# A nanobody interface on the helices of a VapC ribonuclease

The surface that this nanobody covers on ribonuclease VapC, from an unclassified Pyrobaculum, is mostly helical. A stretch near the target's N-terminus, including a short loop, lies beside a helix from the middle of the chain, and together they present aliphatic side chains interspersed with glutamates.

Target sequence: MLIIDASALAALLMPESGGEEVEKAVKETERVSTLDLAAYEVGNAVWRRVRRGELSMEEGNVVISTLLSLLETFEVFSYREVAADAFKLAVDVGITVYDAAYVVLAKRLDARLLTLDGELLRKFPDVTYAPL

Starting nanobody: QVQLQESGGGLVQAGGSLRLSCAASGNIDSISLAGWYRQAPGKEREFVAGIVAGIPLYADSVKGRFTISRDNAKNTVYLQMNSLKPEDTAVYYCAALDYRSRRLYWGQGTQVTVSS

Modelled complex:
Amino acid sequence: MLIIDASALAALLMPESGGEEVEKAVKETERVSTLDLAAYEVGNAVWRRVRRGELSMEEGNVVISTLLSLLETFEVFSYREVAADAFKLAVDVGITVYDAAYVVLAKRLDARLLTLDGELLRKFPDVTYAPL
Amino acid sequence: QVQLQESGGGLVQAGGSLRLSCAASGNIDSISLAGWYRQAPGKEREFVAGIVAGIPLYADSVKGRFTISRDNAKNTVYLQMNSLKPEDTAVYYCAALDYRSRRLYWGQGTQVTVSS
Repeated sequence: MLIIDASALAALLMPESGGEEVEKAVKETERVSTLDLAAYEVGNAVWRRVRRGELSMEEGNVVISTLLSLLETFEVFSYREVAADAFKLAVDVGITVYDAAYVVLAKRLDARLLTLDGELLRKFPDVTYAPL
Repeated sequence: QVQLQESGGGLVQAGGSLRLSCAASGNIDSISLAGWYRQAPGKEREFVAGIVAGIPLYADSVKGRFTISRDNAKNTVYLQMNSLKPEDTAVYYCAALDYRSRRLYWGQGTQVTVSS
């Protein structure tokens, strides 16, 4: 089982470095899970691309609809599962609560966290999974 | 650069079938995410079907009627459309992502018209 965070999920849906490797990892995994938070984080990444002129409004809508359809195939966990522990971890380690939420979920499910976030890869080598 | 070539559109009676094809050519080594979108007159382009990381995805309006598939040897994605309805009338577009060029590519579109 893999937990996918917003950085890796965005790379599947928008052209950027690391996307091919994430695709391989997801293809090789029977069960992929994420947080409800991912929808908003990826949505905001799409919004930034539109603001920068890298995607049109129509293309942004296309990416969002694909994201929502993809999330229907994953098990999506609620903030209720992780929020309190995510806050504690975020304070203890000095990361954002957003990032800590994925780490907490991965630990609770005894799963690896598929991420492209270099800080998470460095701080949580026993939990994270870097795509090859 | 990548080129997408759509084919298979046309005129068909309600209840009929069509098969759309989207062939990718050019520098396709890093092509991922192949999908179909459609646009009816006066409406926004909407998702129909796609393959993301080997997972077939479908809009609710087409589940059970449409099937997406990929032939990797031909670099071609197919959309088998069965039990067609007048509401399926639209221009159908193929889309692909290229991680190397950091571009989203669209085909030219193919018209599907479903008559009563």

Every structure and binding outcome here is computed, and none comes from experiment. Residues are numbered sequentially along each chain, without an antibody numbering scheme.

Initially, the binder's CDR3 covers target residues L12 to E20, while CDR2 reaches target L12, E23, V26 and the helical stretch from S69 to T73. Binder framework residues Y37, R45, F47, K63 and W106 line that same helix from E58 to E72. Each mutant is made from, and compared with, the baseline, meaning the best design so far. All replacements are in the binder.

## CDR3 and CDR2 across the two target segments

The first mutant combines Y99I and R103Q in CDR3. Y99 hydrogen-bonds to the backbone of target L12 and lies against G19 and E20, while R103 only grazes target P15. The model predicts impaired binding. I99 touches target P15 instead and Q103 has no stable partner, although binder L104 gains target V62. A short aliphatic side chain probably cannot replace the reach and hydrogen bonding of tyrosine.

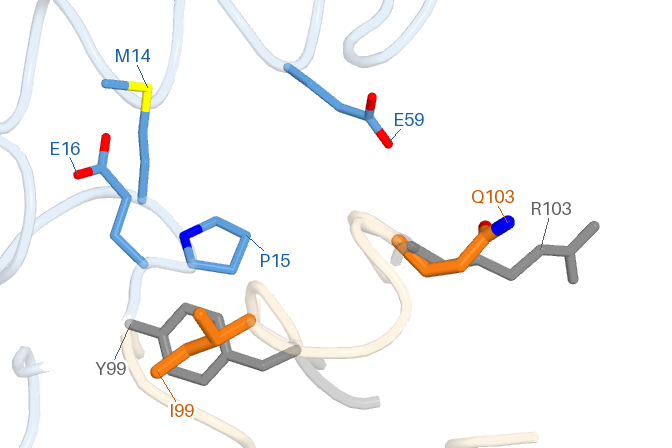
Y99I and R103Q near target M14, P15, E16 and E59, with the old binder superposed on the new pose, old side chains in gray, new ones in orange and target residues in blue. In every panel, a dashed line is a polar contact in that particular model; the text goes by what most predictions agree on, which may be fewer bonds.

The next mutant pairs L57Y with R103E. L57, in CDR2, rests against target S69 and L70, and R103 lies at the edge of target P15. This variant is predicted to bind far worse. No reliable pose emerges, so its contacts cannot be read. A ring may fit poorly against the helix, and a glutamate may be unwelcome on an acidic surface.

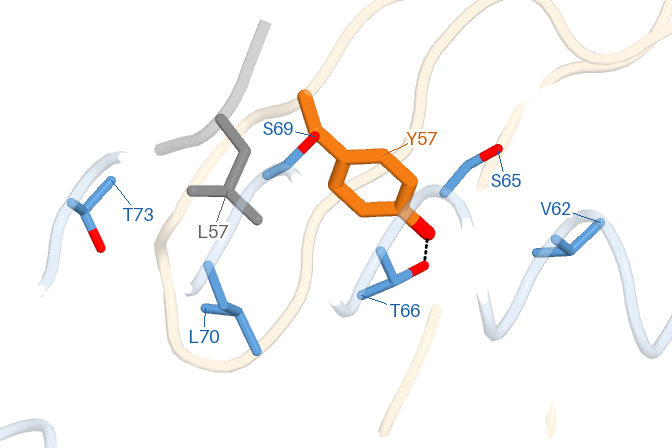
L57Y beside target T66, S69, L70 and T73.

L57E changes the same leucine, together with L104I at a CDR3 position that contacts target E59. Relative to the baseline, predicted binding deteriorates sharply. Again the binder cannot be placed with confidence. One plausible cost is exchanging a nonpolar contact with target L70 for a negative charge near target E72.

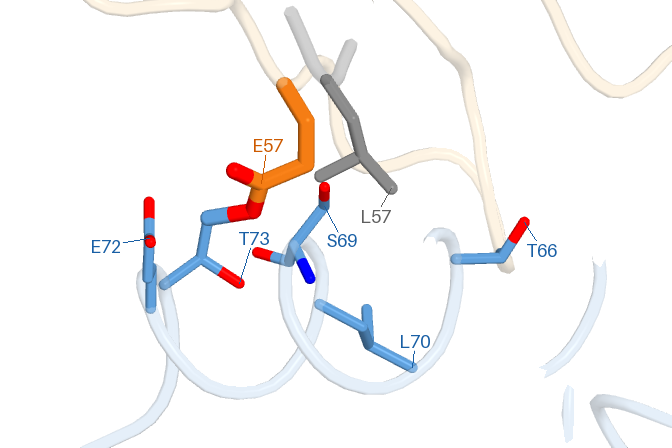
L57E beside target S69, L70 and E72.

Consider next G54Y with R102T. Both original residues make only glancing contact, G54 with target K27 and R102 with target P15 and S17. The pair is expected to hurt binding. Y54 lies against target E23 and K27, while T102 sits loosely near target R49, E54, L55 and E59. Despite some gains elsewhere, binder Y37 loses its hydrogen bond to target T66, and binder R45 and F47 lose packing against target E58 and S69. This suggests a shift of the whole binder at the framework's expense.

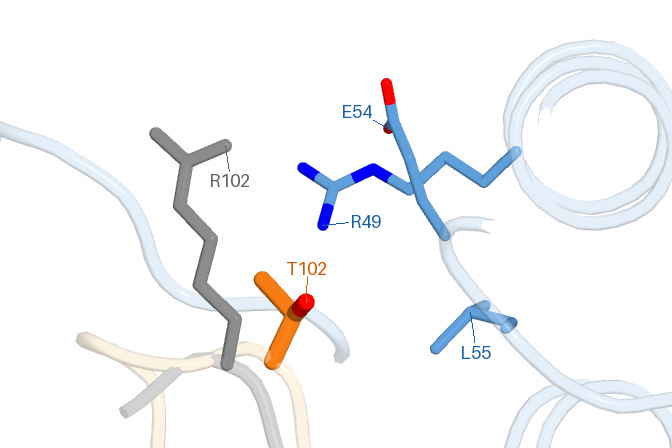
R102T near target R49, E54 and L55, with the old binder superposed on the new pose.

V52F and L97W enlarge two hydrophobic residues: V52 contacts target L12 and L70, and L97 covers target L13, M14 and P15. The computed effect on affinity is detrimental. F52 moves to target T66, while W97 keeps target M14 and P15 but exchanges L13 for L55. Binder R102 gains a salt bridge to target E54, and binder R45 loses packing against target E58. The rings may be too large for the original sites, though their effects cannot be separated.

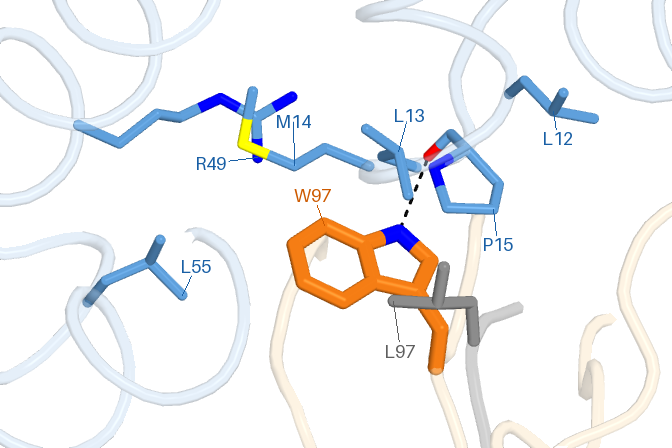
L97W among target L13, M14, P15 and L55.

## CDR1, CDR3 and the target's N-terminal segment

S32L and A53D both face target E23. S32, in CDR1, hydrogen-bonds to it, and A53 touches both it and target V26. Modelled engagement of the target wanes greatly. There is no dependable pose to inspect, but removing a hydrogen-bond donor and adding a carboxylate beside the same glutamate is likely to be unfavorable.

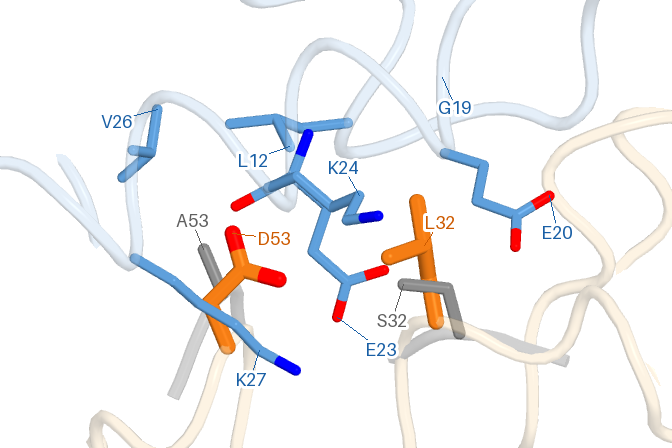
A53D and S32L near target E20, E23, V26 and K27, with the mutant superposed on the earlier design's pose.

S32G removes the serine side chain that bonds to target E23, and L104I reshapes the leucine that meets target E59. The model predicts improved binding, and both replacements enter the baseline. G32 only brushes target E23, and I104 contacts target P15. Binder Y99 now also lies against target E23, and binder R102 against target S17. The serine's hydrogen bond appears dispensable, perhaps because its removal lets CDR3 settle closer, but neither replacement can be credited alone.

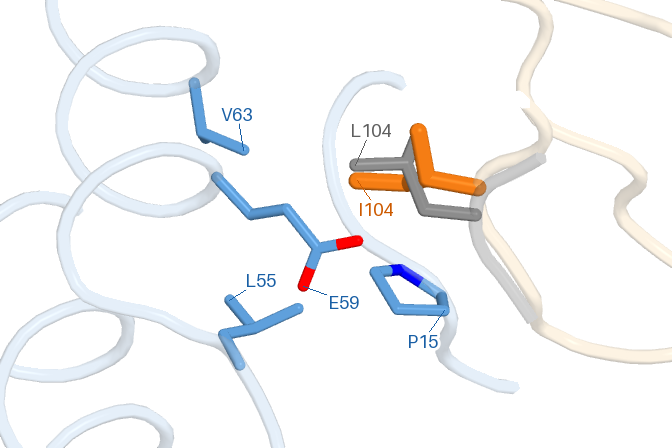
L104I among target P15, L55, E59 and V63.

Y58T and Y99N replace two tyrosines. Y58 is marginal to target S69, whereas Y99 now spans target L12, G19, E20 and E23 and retains its backbone hydrogen bond. The variant is predicted to bind far worse. T58 remains marginal, and N99 scarcely reaches target P15 and E20. Binder L97, R100 and R102 also lose their respective contacts with target L13, E20 and S17, which suggests that a large ring at position 99 helps seat the whole loop.

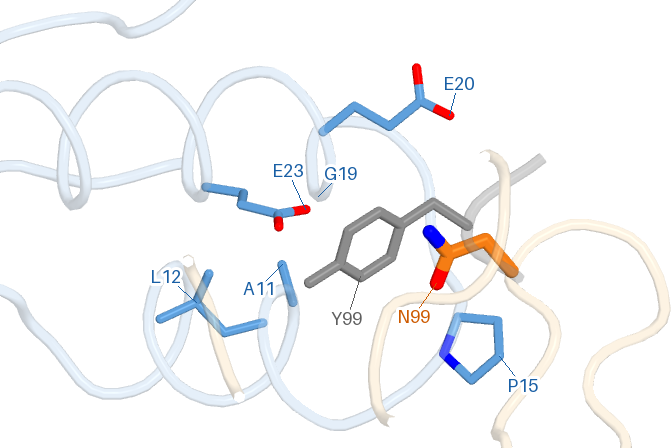
Y99N near target L12, P15, G19, E20 and E23.

L33P and R100G alter a CDR1 leucine that rests on target T66 and a CDR3 arginine that forms a salt bridge with target E20. Against the baseline, predicted binding improves, and both are carried forward. P33 lightly touches target L12 and E23, and G100 has no lasting contact. The contacts do not explain the gain, although proline and glycine could favor suitable loop conformations.

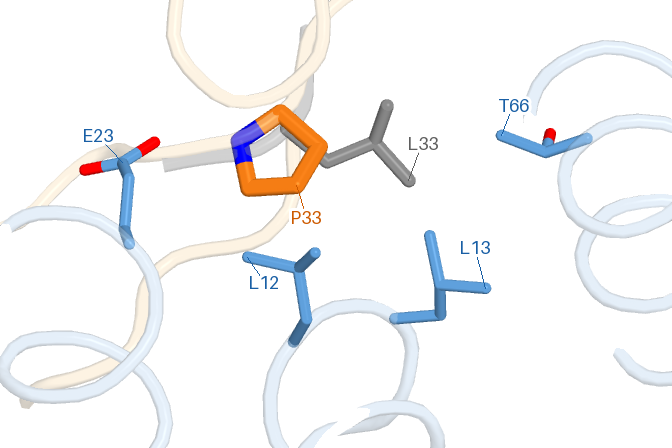
L33P near target L12, L13, E23 and T66.

R102L and I104F come next. R102 lies against target P15 and S17, and I104, seen earlier against target P15, is modelled here against E59. The pair is expected to help binding and joins the baseline. L102 contacts target P15 and E16, while F104 reaches across target P15, L55, E59 and V63. The ring plausibly fills a largely nonpolar patch between loop and helix, though the leucine may share the credit.

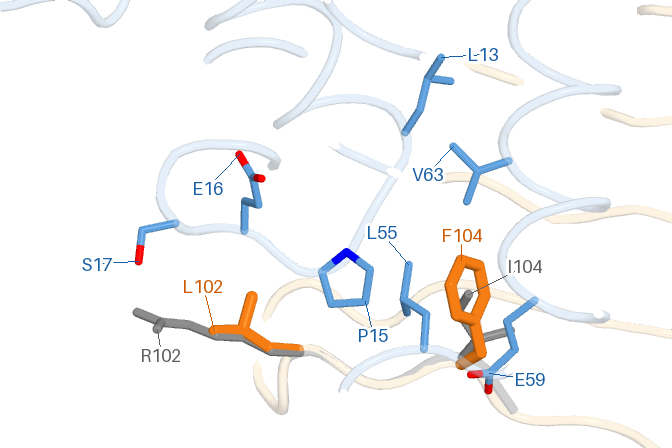
I104F and R102L among target P15, E16, S17, L55, E59 and V63.

## CDR2 and the surroundings of target L12

I55V shortens the CDR2 residue resting on target T73, and Y99E replaces the ring spanning target L12, G19, E20 and E23. The computed effect on affinity is strongly detrimental. The complex has no trustworthy pose. Repulsion between E99 and the target glutamates is a likely cause, although a cost from the valine cannot be excluded.

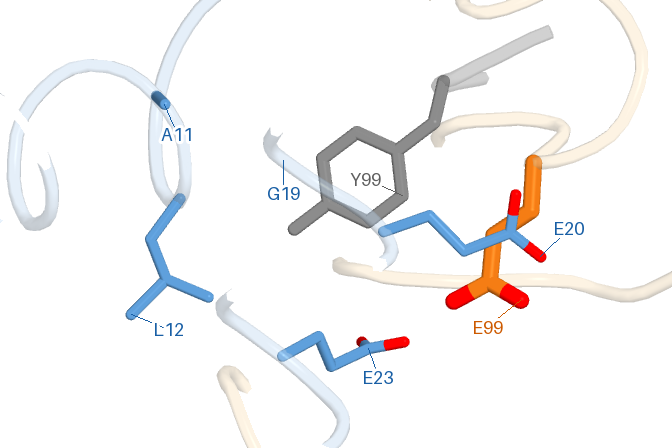
Y99E near target L12, G19, E20 and E23, with the mutant superposed on the earlier design's pose.

G54D alters the glycine that skims target K27, and Y99W alters the tyrosine bonded to the target L12 backbone. Modelled engagement persists essentially unchanged, and the baseline is kept. D54 contacts target K27. W99 covers the same target residues as tyrosine but hydrogen-bonds to E23 instead, while binder L97 loses target L13. Another large aromatic donor thus seems acceptable, unless D54 is offsetting a loss.

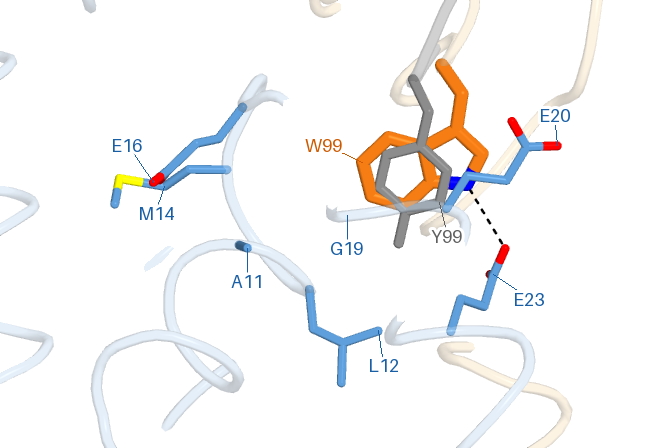
Y99W among target L12, G19, E20 and E23.

S30P changes a CDR1 residue at the fringe of target E20, and V52Y changes the valine now seated on target L12 and L13. The model predicts severely impaired binding. P30 has no persistent partner, and Y52 keeps target L13 but exchanges L12 for T66. Binder A53 gains packing and a backbone hydrogen bond with target E23, yet binder Y99 loses packing against target L12, and binder F47 against target S65. As with V52F, a ring here appears to crowd the site around target L12.

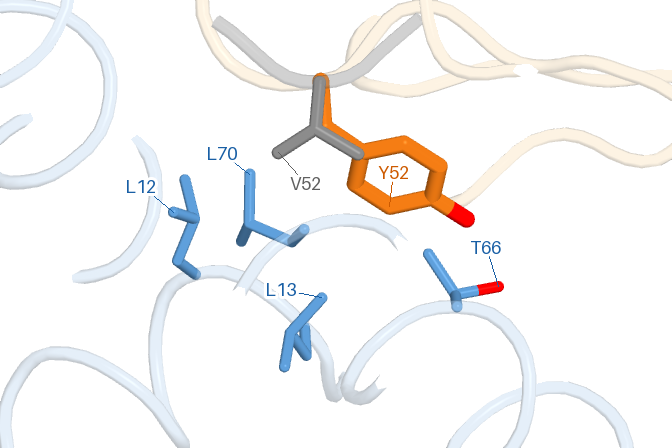
V52Y among target L12, L13, T66 and L70.

I55F and L102Y put rings in place of an isoleucine touching target T73 and a leucine touching target P15 and E16. This variant is predicted to bind worse. Both positions keep their partners, with F55 adding target L70 and F74, and Y102 adding target S17. These broader contacts leave the decline unexplained.

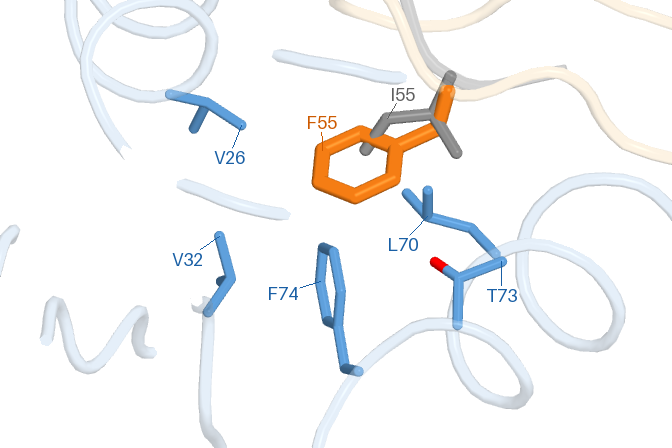
I55F near target V26, L70, T73 and F74.

P33R and I55E introduce charges where proline lightly meets target L12 and E23 and isoleucine rests on target T73. Relative to the baseline, predicted binding deteriorates greatly. R33 only grazes target L12 and L13, and E55 stays on target T73. Binder Y99 gains a hydrogen bond to target E23 but loses both its bond to and its packing against target L12. Since W99 switched bonds in the same way while keeping that packing, losing L12 altogether may be what matters. E55 may also be disfavored near target E72.

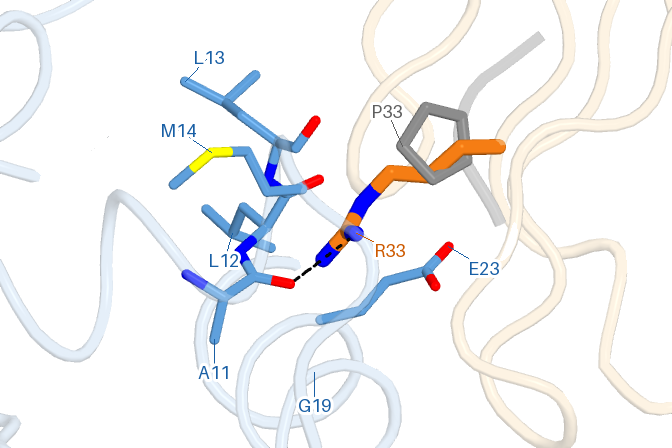
P33R near target L12, L13 and E23.

Consider A53R with Y99H. A53 contacts target V26, and Y99 bridges target L12 and the G19 to E23 stretch. The pair is expected to hurt binding severely. With the pose uncertain, any reason is tentative: arginine may be too bulky for the alanine's site, and histidine too short to stand in for tyrosine.

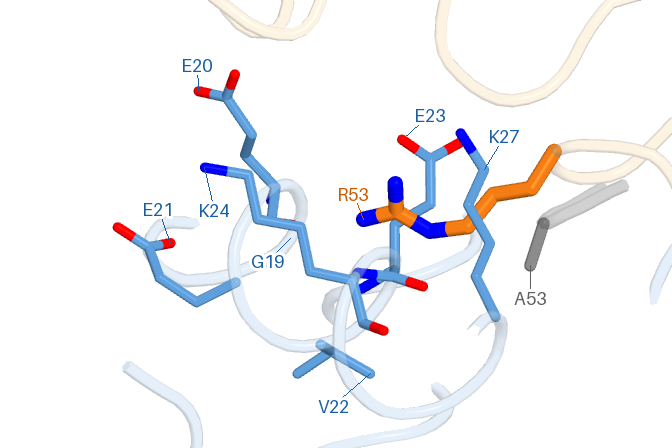
A53R near target E20, E23, K24 and K27, with the mutant superposed on the earlier design's pose.

L57Y replaces the leucine on target S69 and L70, while Y99F removes the hydroxyl from the tyrosine bonded to target L12. The computed effect on affinity is strongly detrimental. F99 retains packing against target L12, G19 and E20 but loses the hydrogen bond and the E23 contact. Y57 leaves target L70 and hydrogen-bonds to T66. Binder S30 gains target E20, but binder F47 loses target S65, and binder D60 and K63 part from target E72, ending both a like-charge approach and a salt bridge. Both mutants containing L57Y fare badly, suggesting that the ring disturbs the framework's seating, though neither isolates it.

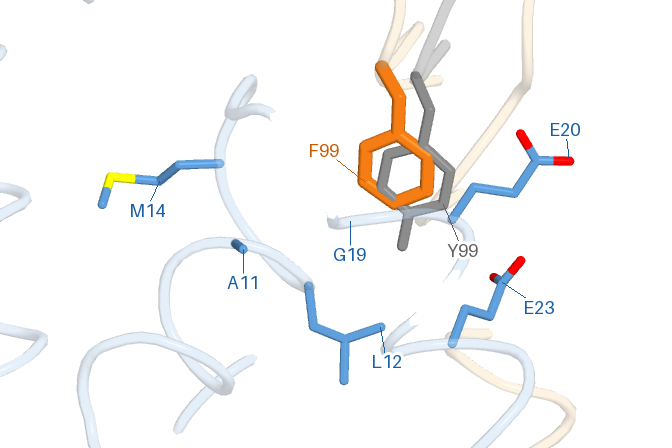
Y99F among target L12, G19, E20 and E23.

## The interface as a whole

The best design carries S32G, L33P, R100G, R102L and L104F, the last reached by way of isoleucine. It is predicted to bind far better than the starting nanobody, with a confidently modelled interface.

Final sequence: QVQLQESGGGLVQAGGSLRLSCAASGNIDSIGPAGWYRQAPGKEREFVAGIVAGIPLYADSVKGRFTISRDNAKNTVYLQMNSLKPEDTAVYYCAALDYGSLRFYWGQGTQVTVSS

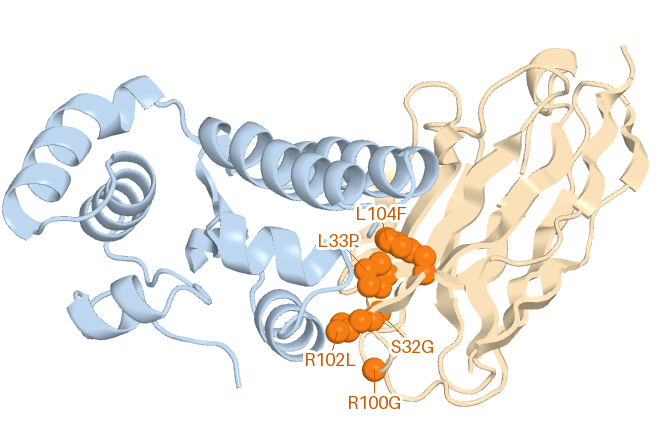
The final complex, with the target in pale blue, the binder in pale orange and side chains that differ from the start as orange spheres.

Because replacements came in pairs, preferences at single positions remain inferences. In CDR3, the predictions favor a large aromatic hydrogen-bond donor at position 99, tyrosine or possibly tryptophan, lying across target L12, G19, E20 and E23. They also favor nonpolar cover around target P15 from binder L97, L102 and F104, with the phenylalanine extending to target L55 and V63.

In CDR2, they favor modest aliphatic side chains: V52 on target L12 and L13, A53 on V26, I55 on T73, and L57 on S69 and L70. The framework completes the interface, with Y37 and W106 on target V62, F47 on target S65 and S69, and salt bridges from R45 and K63 to target E58 and E72. Glycine at binder positions 32 and 100 and proline at 33 suit the models despite making little contact.

The predictions argue against rings at binder positions 52, 55 and 57, against charges at 33, 53, 55 and 57, and against smaller or acidic residues at 99. Added contacts are not favored when they come with the loss of target L12 or of the framework's hold on the helix.